The target is a Smr/MutS family protein from Rhodothermales bacterium, and the binder is a nanobody; both chains are numbered straight through from their first residue.

Target: MTRLSPDAPKSVTDDGRTVSIDVHGCSREEALRLIRQCVVLASARARDRVEVIHGIGGVIEQGLRSALSSGGLSGVTGSVTLSGRTVISLPLSGNPDRRRIGVSDLV

Starting nanobody: QVQLQESGGGLVQAGGSLRLSCAASGSTVSNLRVGWYRQAPGKQRELVAVIEDGVTGYADSVKGRFTISRDNAKNTVYLQMDSLRPEDTAVYYCNANPPGPFGPDYWGQGTQVTVSS

Predicted starting complex, target first:
């Protein structure tokens, strides 16, 4: 596998309840596309939340906040931004899919 | 095994204040991501506030009105709710996420907050 391009997230980790995606360094539009895909897949695999690592005060954080407030991310039940990251909540499930989400699932 | 017990809910008039408590046993709250969720009748449970490593975050609907804090000596996380509105009426749940892969989520049983107009 070649080194990840600017179009891919720096990392994706999945602990069975939380999917963490690191998109800092991506363009605003690429980050939002990746985040949308991650939310769709996390929801399909019954994860409880997505954590987006985006850095402090940049265009990705602002774009994500705008998309969340406008209802642009389907299936989201809430969100909270901490310093440099946003926690996105999904409908709670007691029966998560054991298959882990990784970078290859998003590109 | 971590156990969480919420308290401090009740009936309050709009504009009033309440402080919710989430007392933990079985683990130290300072090492956990602790969040408050709420569930209004007919709605899904929504994330309201989070504290992790002393960093706090809030949903837009409660920013400037709610404050999450931690008292490590009492192993307790608080949600101070000021300027309450009828739309804040919900059951409030404490949630804790221990560090590590595949760690279980822990939930309290919830405490009712009712804000009358």
């Amino acid at each position: 596998m070649t080194r990840l391009s600017p179009d891919a997230p720096k990392s994706v980790t999945d602990d069975g309840r939380t999917v963490s995606i690191d998109v800092h360094g991506c363009s605003r539009e690429e980050a939002l596309r990746l985040i949308r895909q991650c939310v769709v897949l996390a929801s399909a695999r019954a994860r409880d939340r997505v954590e987006v690592i985006h850095g402090i005060g940049g265009v990705i954080e602002q774009g994500l906040r705008s998309a969340l407030s406008s209802g642009g991310l389907s299936g989201v039940t809430g969100s909270v931004t901490l310093s440099g990251r946003t926690v996105i909540s999904l409908p709670l499930s007691g029966n998560p899919d054991r298959r882990r989400i990784g970078v290859s699932d998003l590109v | 095994q971590v156990q969480l017990q919420e308290s401090g809910g009740g009936l309050v008039q709009a504009g009033g204040s309440l402080r919710l408590s989430c007392a933990a046993s079985g683990s130290t709250v300072s090492n956990l991501r602790v969040g408050w969720y709420r569930q209004a009748p007919g709605k899904q449970r929504e994330l309201v506030a989070v504290i992790e490593d002393g960093v706090t975050g809030y949903a837009d609907s409660v920013k400037g009105r709610f404050t999450i804090s931690r008292d490590n000596a009492k192993n307790t996380v608080y949600l101070q709710m000021d300027s309450l509105r009828p739309e804040d009426t919900a059951v409030y749940y404490c949630n804790a996420n221990p560090p590590g892969p595949f760690g279980p989520d822990y939930w309290g049983q919830g405490t009712q907050v009712t804000v009358s107009s």

Every structure and every binding effect described here was computed, and none has been measured.

The first round makes two changes to the starting nanobody, p.Arg33Tyr/p.Gly57Asp. Arg33, in the first binding loop (CDR1), forms a salt bridge with Glu51 on a target strand and lies near the like-charged Arg85. Gly57, in CDR2, lightly touches target residues Val80, Thr81 and Leu82. The pair is predicted to weaken binding greatly, so the starting design stays as the template. The model settles on no reliable placement, which leaves no new contacts to read. Tyr gives up the positive charge facing Glu51, and Asp adds bulk where there was none; either could contribute, and the round cannot separate them.

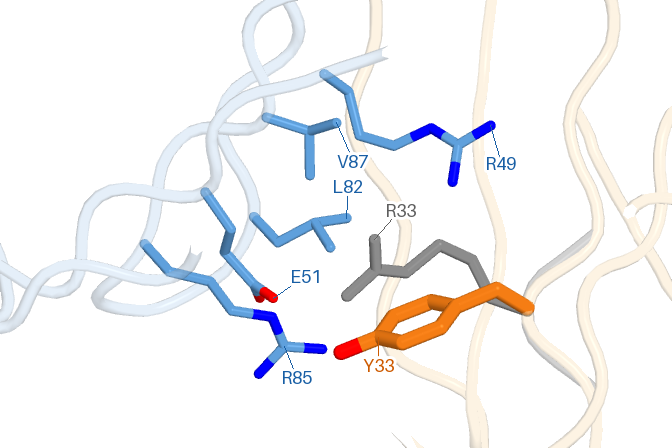
The p.Arg33Tyr change laid onto the earlier design's pose, with the old side chain in gray, the new one in orange and target residues Arg49, Glu51, Leu82, Arg85 and Val87 in blue. Each close-up shows one of several predicted models, with close polar atoms joined by dashes; the text counts only contacts that most of the models share.

The second round stays in CDR2 with p.Gly57Tyr/p.Tyr58Leu. Gly57 has the light contacts just described, and its neighbor Tyr58 grazes Ser79, Val80 and Thr81 on the same target strand. Together the changes are strongly disfavored by the calculation, and the template is kept. Again the new side chains have no dependable position. A large ring at 57 may simply not fit so close to the strand, though the loss of the Tyr58 ring could matter too.

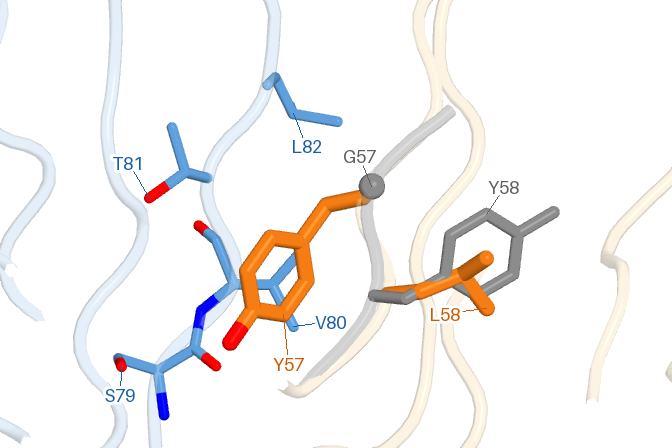
The p.Gly57Tyr and p.Tyr58Leu changes laid onto the earlier design's pose, near target residues Ser79, Val80, Thr81 and Leu82.

Next comes a single change, p.Tyr58Trp, at the position that brushes target residues Ser79, Val80 and Thr81. It is expected to reduce affinity, plainly but less drastically than the two pairs before it, and the template does not move. No trustworthy contacts emerge for Trp58. Trp is aromatic like Tyr but larger, so a likely reason is that the extra size is poorly accommodated here.

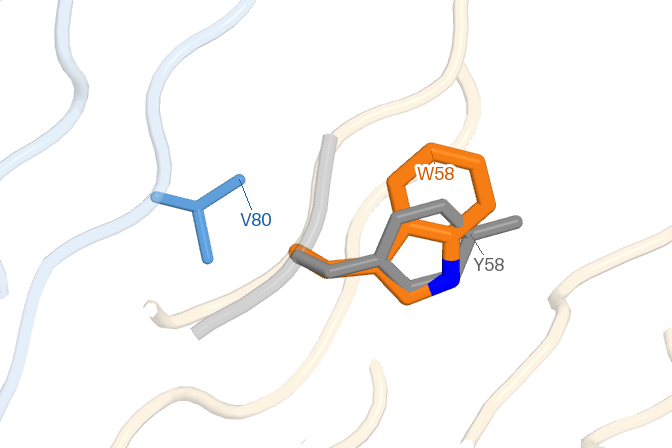
The p.Tyr58Trp change in CDR2, near target residue Val80.

The fourth round turns to CDR3 with p.Asp105Glu. Asp105 forms a salt bridge with target Arg49, rests against Arg17, and sits near Asp48, whose charge is the same as its own. The change is predicted to strengthen binding, and the Glu105 design becomes the template. Glu105 keeps the salt bridge and the unfavorable neighbor but no longer rests against Arg17. Elsewhere, binder Tyr37 gains a hydrogen bond to Arg49, Pro101 lies against Arg100, and Phe102 forms a backbone-to-backbone hydrogen bond with Asp15. Glu preserves the negative charge on a longer side chain, which probably suits this arginine-rich corner.

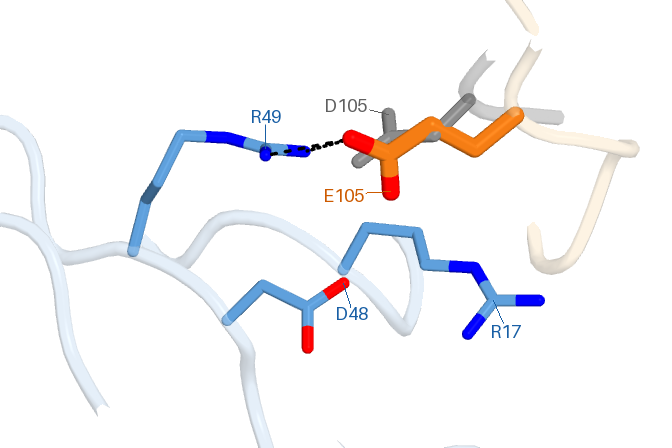
The p.Asp105Glu change in CDR3, near target residues Arg17, Asp48 and Arg49.

On that template, the next change is p.Pro101Lys, also in CDR3, where Pro101 rests against target Arg100. The calculation favors it, and Lys101 is carried forward. The new side chain makes only slight contact with Asp15. Around it, Arg45 gains a hydrogen bond from its backbone to Thr77, and Phe102 now lies against Asp15 while giving up its backbone hydrogen bond there and its contacts with Gly16 and Arg98. A positive charge in the neighborhood of Asp15 may help, but these mixed gains and losses do not fully explain the improvement.

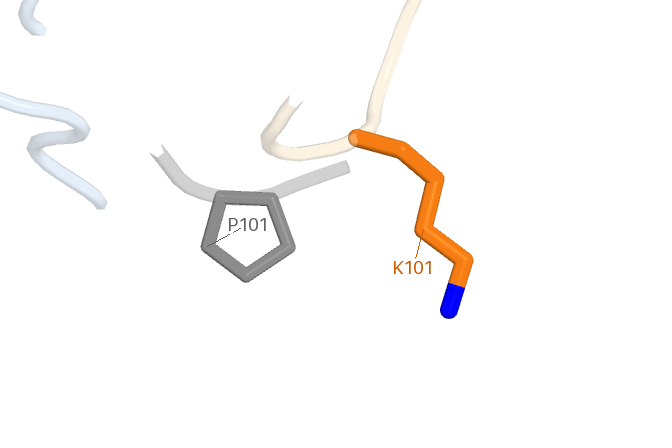
The p.Pro101Lys change, with the old binder laid onto the new pose and no target residue close enough to be drawn.

Round six pairs two CDR2 changes, p.Val50Ile/p.Ala59Asp. Val50 sits against target Val80 and Leu82, while Ala59 has light contact with Ser79 and Val80. The pair is predicted to stabilize the complex, and both changes enter the template. Ile50 keeps its two partners and adds Val87; the Asp59 side chain hydrogen-bonds to the backbone of Ser79. Leu47 gains a backbone-to-backbone hydrogen bond with Thr77 and contacts with Ser79 and Ser89. Arg45 loses its hydrogen bond to Thr77, and Glu52 is no longer crowded by Glu51. A larger greasy side chain on a greasy patch and a new polar contact beside it are both sensible gains, but their shares are unknown.

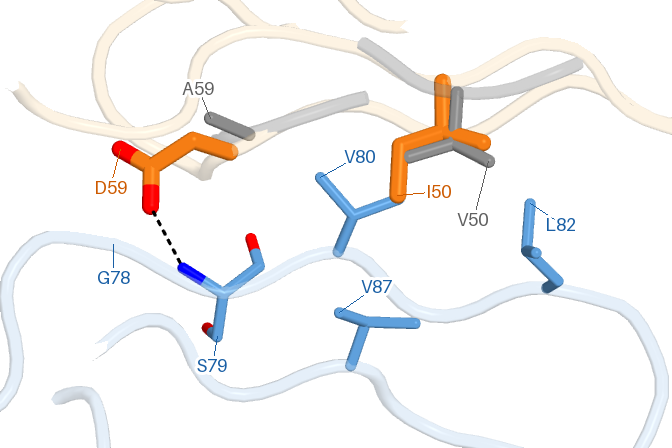
The p.Val50Ile and p.Ala59Asp changes, near target residues Gly78, Ser79, Val80, Leu82 and Val87.

Round seven tests p.Arg33Ser alone. In the template, Arg33 still pairs with target Glu51 and lies near Arg85. Ser is expected to hurt binding, so Arg33 remains. Ser33 has no lasting contact with the target, although Tyr37 picks up a hydrogen bond to Arg49. The likely cause is that a short, uncharged side chain abandons Glu51 and puts nothing comparable in place of the salt bridge.

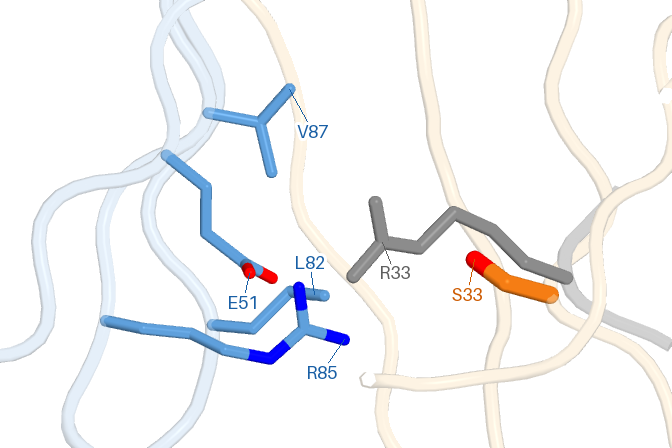
The p.Arg33Ser change in CDR1, near target residues Glu51, Leu82, Arg85 and Val87.

The next pair is p.Ile50Val/p.Glu105Tyr. Ile50 is nestled against target Val80, Leu82 and Val87. Glu105 now forms salt bridges with both Arg17 and Arg49, rests against Arg17, and still has Asp48 nearby. The calculation puts this pair far below the template, which is unchanged, and it offers no settled pose for either new residue. Tyr removes the negative charge that faces two arginines, a plausible main cause; the trimmed side chain at 50 may add to it, and the two were not tested apart.

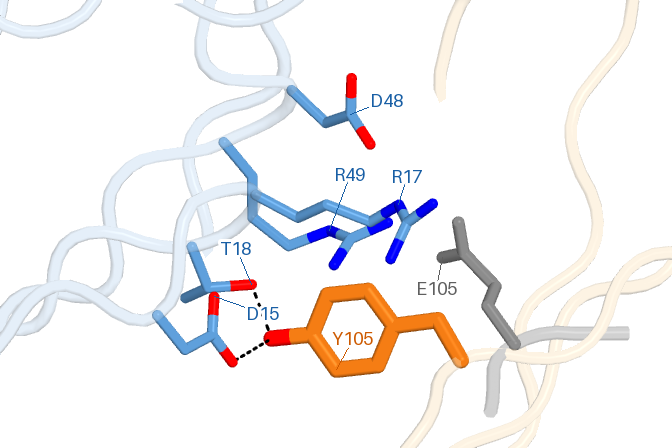
The p.Glu105Tyr change in CDR3, near target residues Asp15, Arg17, Thr18, Asp48 and Arg49.

Round nine combines p.Val55Asp/p.Lys101Pro. Val55, in CDR2, lies against target Leu82. Lys101, which in this template has a salt bridge with Glu51, returns to the Pro of the starting design. The combination is predicted to strengthen binding and becomes the template. Asp55 touches Leu82 and Ser83, and its side chain hydrogen-bonds to the backbone of Ser83. Pro101 rests against Thr13, and the backbone of Phe102 hydrogen-bonds to Asp15. The polar contact at Ser83 is a reasonable source of the gain, but the exchange at 101 came with it, so the credit stays shared.

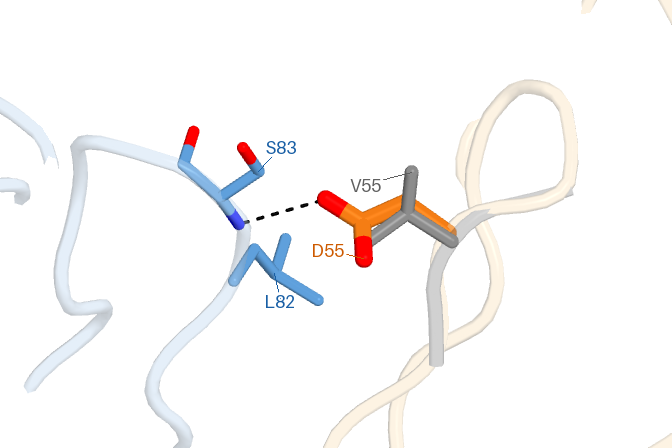
The p.Val55Asp change in CDR2, near target residues Leu82 and Ser83.

Now p.Pro104Glu, in CDR3, where Pro104 only grazes target Arg17. The predicted affinity is essentially unchanged, and Pro104 stays. Glu104 meets Arg17 just as lightly as Pro did. An acid near an arginine might be expected to help, but here it forms no salt bridge, which probably explains the flat result.

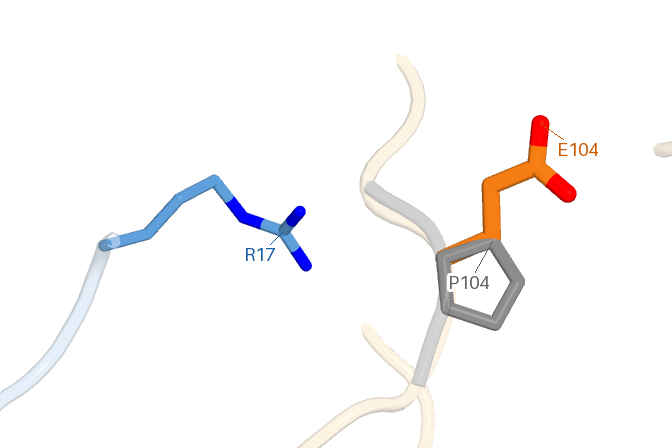
The p.Pro104Glu change in CDR3, near target residue Arg17.

Round eleven returns to two earlier positions with p.Arg33Asn/p.Gly57Arg. As before, Arg33 pairs with Glu51, and Gly57 skims Val80, Thr81 and Leu82. The pair is predicted to destabilize the complex severely, and the template stands. Neither residue has a placement worth interpreting. Asn is polar but uncharged, so it cannot replace the salt bridge, and Arg puts a long side chain where Gly had none; which one does more harm is not resolved.

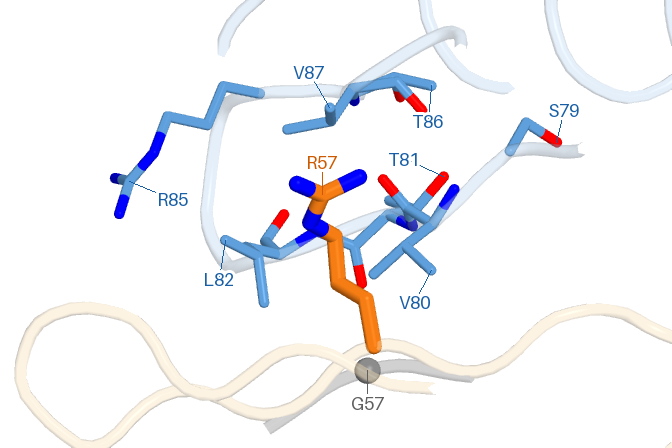
The p.Gly57Arg change laid onto the earlier design's pose, near target residues Ser79, Val80, Thr81, Leu82, Arg85, Thr86 and Val87.

Position 58 is revisited with p.Tyr58Asp. Tyr58 has slight contact with target Ser79 and Val80. The calculation sees no clear difference, and Tyr58 is retained. Asp58 touches the same two residues just as slightly, while binder Lys63 is no longer close to the like-charged Arg65. With so little contact before or after, a neutral result is unsurprising.

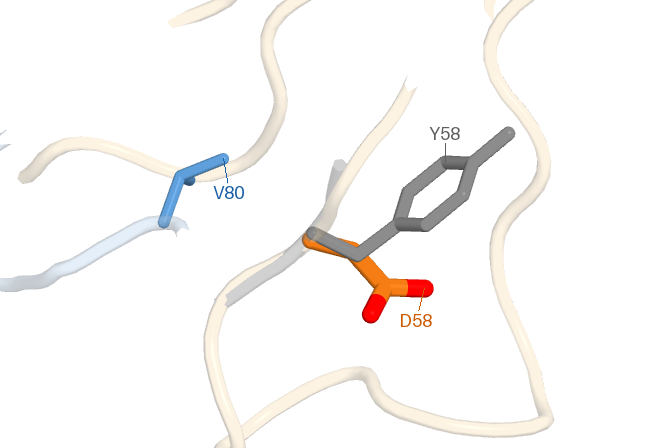
The p.Tyr58Asp change in CDR2, near target residue Val80.

The next round joins p.Arg33Trp/p.Pro104Leu. Arg33 holds its salt bridge with Glu51, and Pro104 its faint contact with Arg17. Predicted binding is about level with the template, which is not replaced. Trp33 lies against Arg49 instead of pairing with Glu51, while Leu104 still just reaches Arg17. Tyr37 gains a hydrogen bond to Arg49 and contact with Leu92. In exchange, Gln44 leaves Thr77 and Pro91, Leu47 loses its backbone hydrogen bond with Thr77, and Glu52 comes near Glu51. A broad aromatic side chain against Arg49 may offset the lost salt bridge.

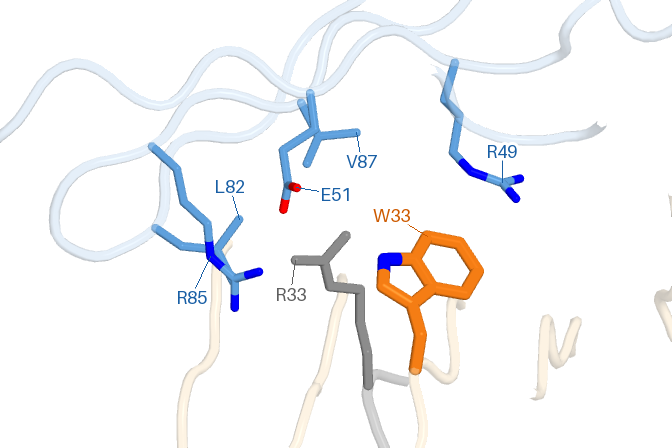
The p.Arg33Trp change in CDR1, near target residues Arg49, Glu51, Leu82, Arg85 and Val87.

Then p.Thr56Tyr, in CDR2, at a residue that brushes target Thr81 and Leu82. It is expected neither to help nor to hurt noticeably, and Thr56 is kept. Tyr56 has the same two faint contacts. The larger aromatic ring evidently finds no new partner, which fits the lack of change.

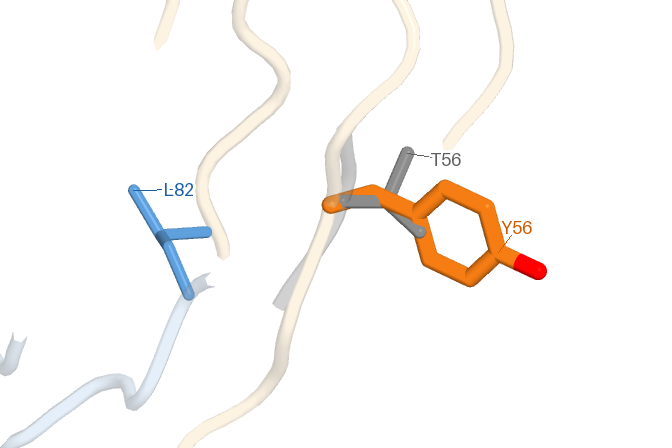
The p.Thr56Tyr change in CDR2, near target residue Leu82.

In CDR3, p.Pro101Tyr replaces the residue resting against target Thr13. The computed affinity is again much the same, and the template keeps Pro101. Tyr101 stays against Thr13, reaches Ser20 as well, and forms a hydrogen bond to it. These additions bring no predicted gain, and the contacts alone do not say why.

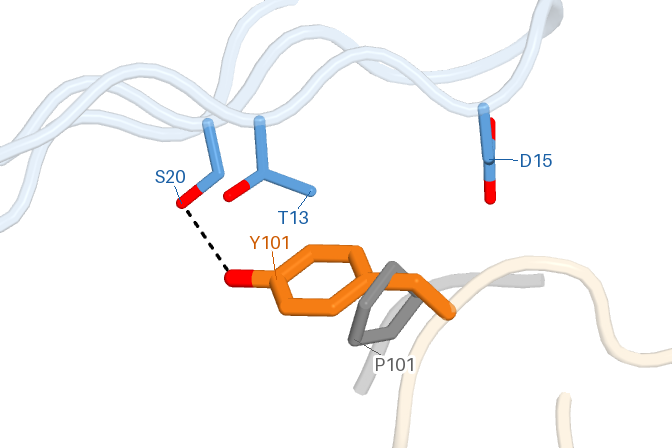
The p.Pro101Tyr change in CDR3, near target residues Thr13, Asp15 and Ser20.

The following round is p.Asp55Ser. Asp55 touches target Leu82 and Ser83, and its side chain hydrogen-bonds to the backbone of Ser83. Ser is predicted to bind about as well, and Asp55 stays in the template. Ser55 gives up the looser contacts but keeps that hydrogen bond. This suggests that a small polar side chain can do the job here without a negative charge.

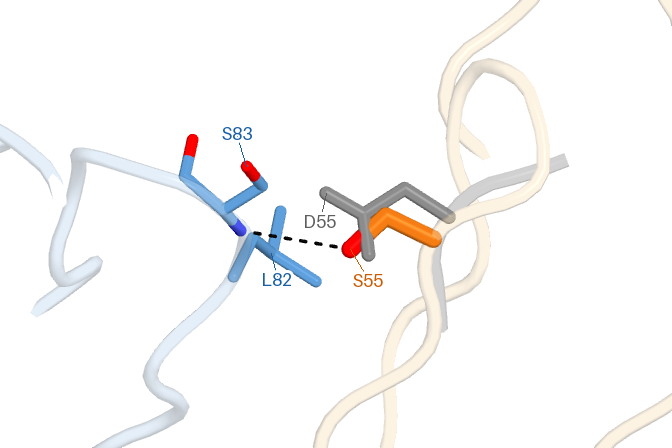
The p.Asp55Ser change in CDR2, near target residues Leu82 and Ser83.

Two neighbors in CDR3 change next, p.Phe102Tyr/p.Gly103Leu. Phe102 lies against target Asp15 and hydrogen-bonds to it through its backbone; the backbone of Gly103 does the same with Arg17. The pair leaves predicted binding roughly where it was, and neither change is kept. Both backbone hydrogen bonds survive, and the Tyr102 side chain adds one to the backbone of Asp14, while Pro101 loses its contact with Thr13. The preserved backbone contacts may be why these side chains matter little.

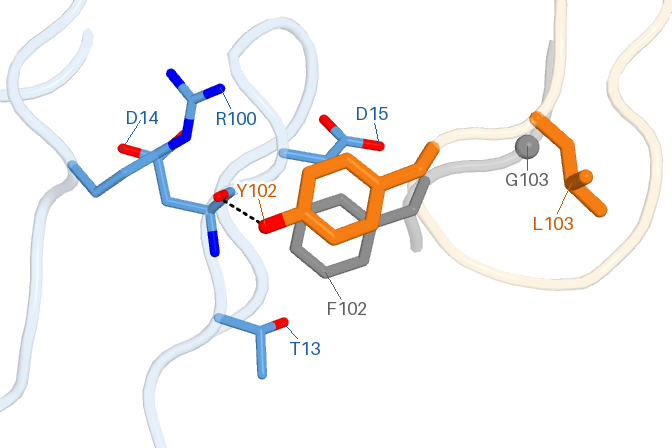
The p.Phe102Tyr and p.Gly103Leu changes in CDR3, near target residues Thr13, Asp14, Asp15 and Arg100.

Position 57 is then changed alone, by p.Gly57Ser. Gly57 still has its light contacts with target Val80, Thr81 and Leu82. Even this small side chain is predicted to weaken binding greatly, so Gly57 remains. No firm pose is available to show what Ser57 would touch. The probable reason is that this tight spot has no room for a side chain, or that the loop needs the flexibility of Gly.

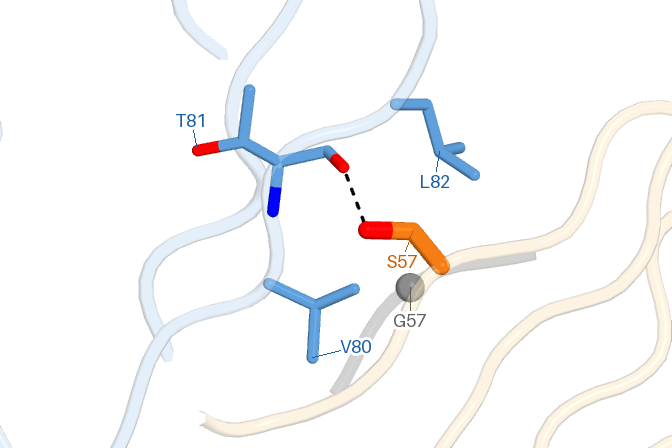
The p.Gly57Ser change in CDR2, near target residues Val80, Thr81 and Leu82.

Round nineteen makes p.Arg33Lys/p.Asp59Gln. Arg33 pairs with target Glu51, and the Asp59 side chain hydrogen-bonds to the backbone of Ser79. The two changes are strongly disfavored by the calculation, and the template holds. Lys33 pairs with Asp15 instead of Glu51, and Gln59 is left with slight contact to Ser79 and Val80. Tyr37 gains a hydrogen bond to Arg49 and Asp55 a salt bridge with Arg85, but Glu52 comes near Glu51, Gln44 leaves Pro91, and Leu47 loses its backbone hydrogen bond with Thr77 and its contact with Gly78. Keeping a positive charge at 33 is apparently not enough when it pairs elsewhere, though the loss at 59 may share the blame.

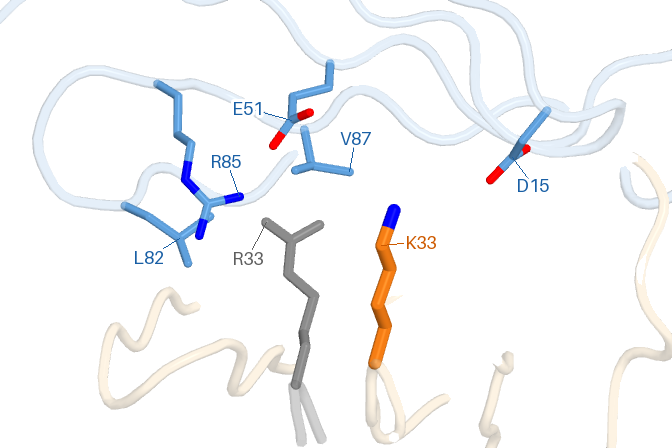
The p.Arg33Lys change in CDR1, near target residues Asp15, Glu51, Leu82, Arg85 and Val87.

The best design overall is therefore the template set in round nine. It differs from the starting nanobody by p.Val50Ile/p.Val55Asp/p.Ala59Asp/p.Asp105Glu, with Pro101 back in place, and its predicted improvement over the start is large.

Final design: QVQLQESGGGLVQAGGSLRLSCAASGSTVSNLRVGWYRQAPGKQRELVAIIEDGDTGYDDSVKGRFTISRDNAKNTVYLQMDSLRPEDTAVYYCNANPPGPFGPEYWGQGTQVTVSS

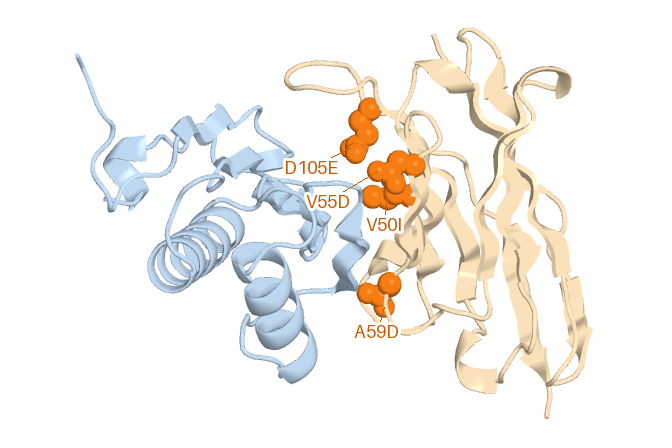
The whole final complex, with the target in pale blue, the binder in pale orange and the side chains that differ from the start as orange spheres.

Taken together, the predictions favor a binder that matches a greasy strand flanked by charged residues. At the center, position 50 wants a compact greasy side chain against target Val80, Leu82 and Val87; Ile looks better than Val, though it arrived with Asp59. Around it, small polar side chains that reach the target's backbone are favored: Asp at 59 for Ser79, and Asp or Ser at 55 for Ser83. Both gains came in pairs, so their individual size is uncertain.

Charge matters at the edges. Position 105 wants an acid facing Arg17 and Arg49, with Glu favored over Asp in a direct comparison. Position 33 is best served by Arg paired with Glu51. Ser alone is worse there, and Tyr, Asn and Lys all fared badly in company with other changes; Trp held level, also in a pair, so a broad aromatic may be a workable substitute.

The clearest thing to avoid is any side chain at 57, where even Ser is strongly disfavored. Trp at 58 is also best avoided, although Asp is tolerated. Positions 56, 101 and 104 look permissive, as do 102 and 103, where backbone hydrogen bonds to Asp15 and Arg17 persist through the side-chain changes. Finally, framework residues Gln44, Arg45, Leu47 and Trp107 also touch the target; they were never varied, so keeping them is the cautious choice.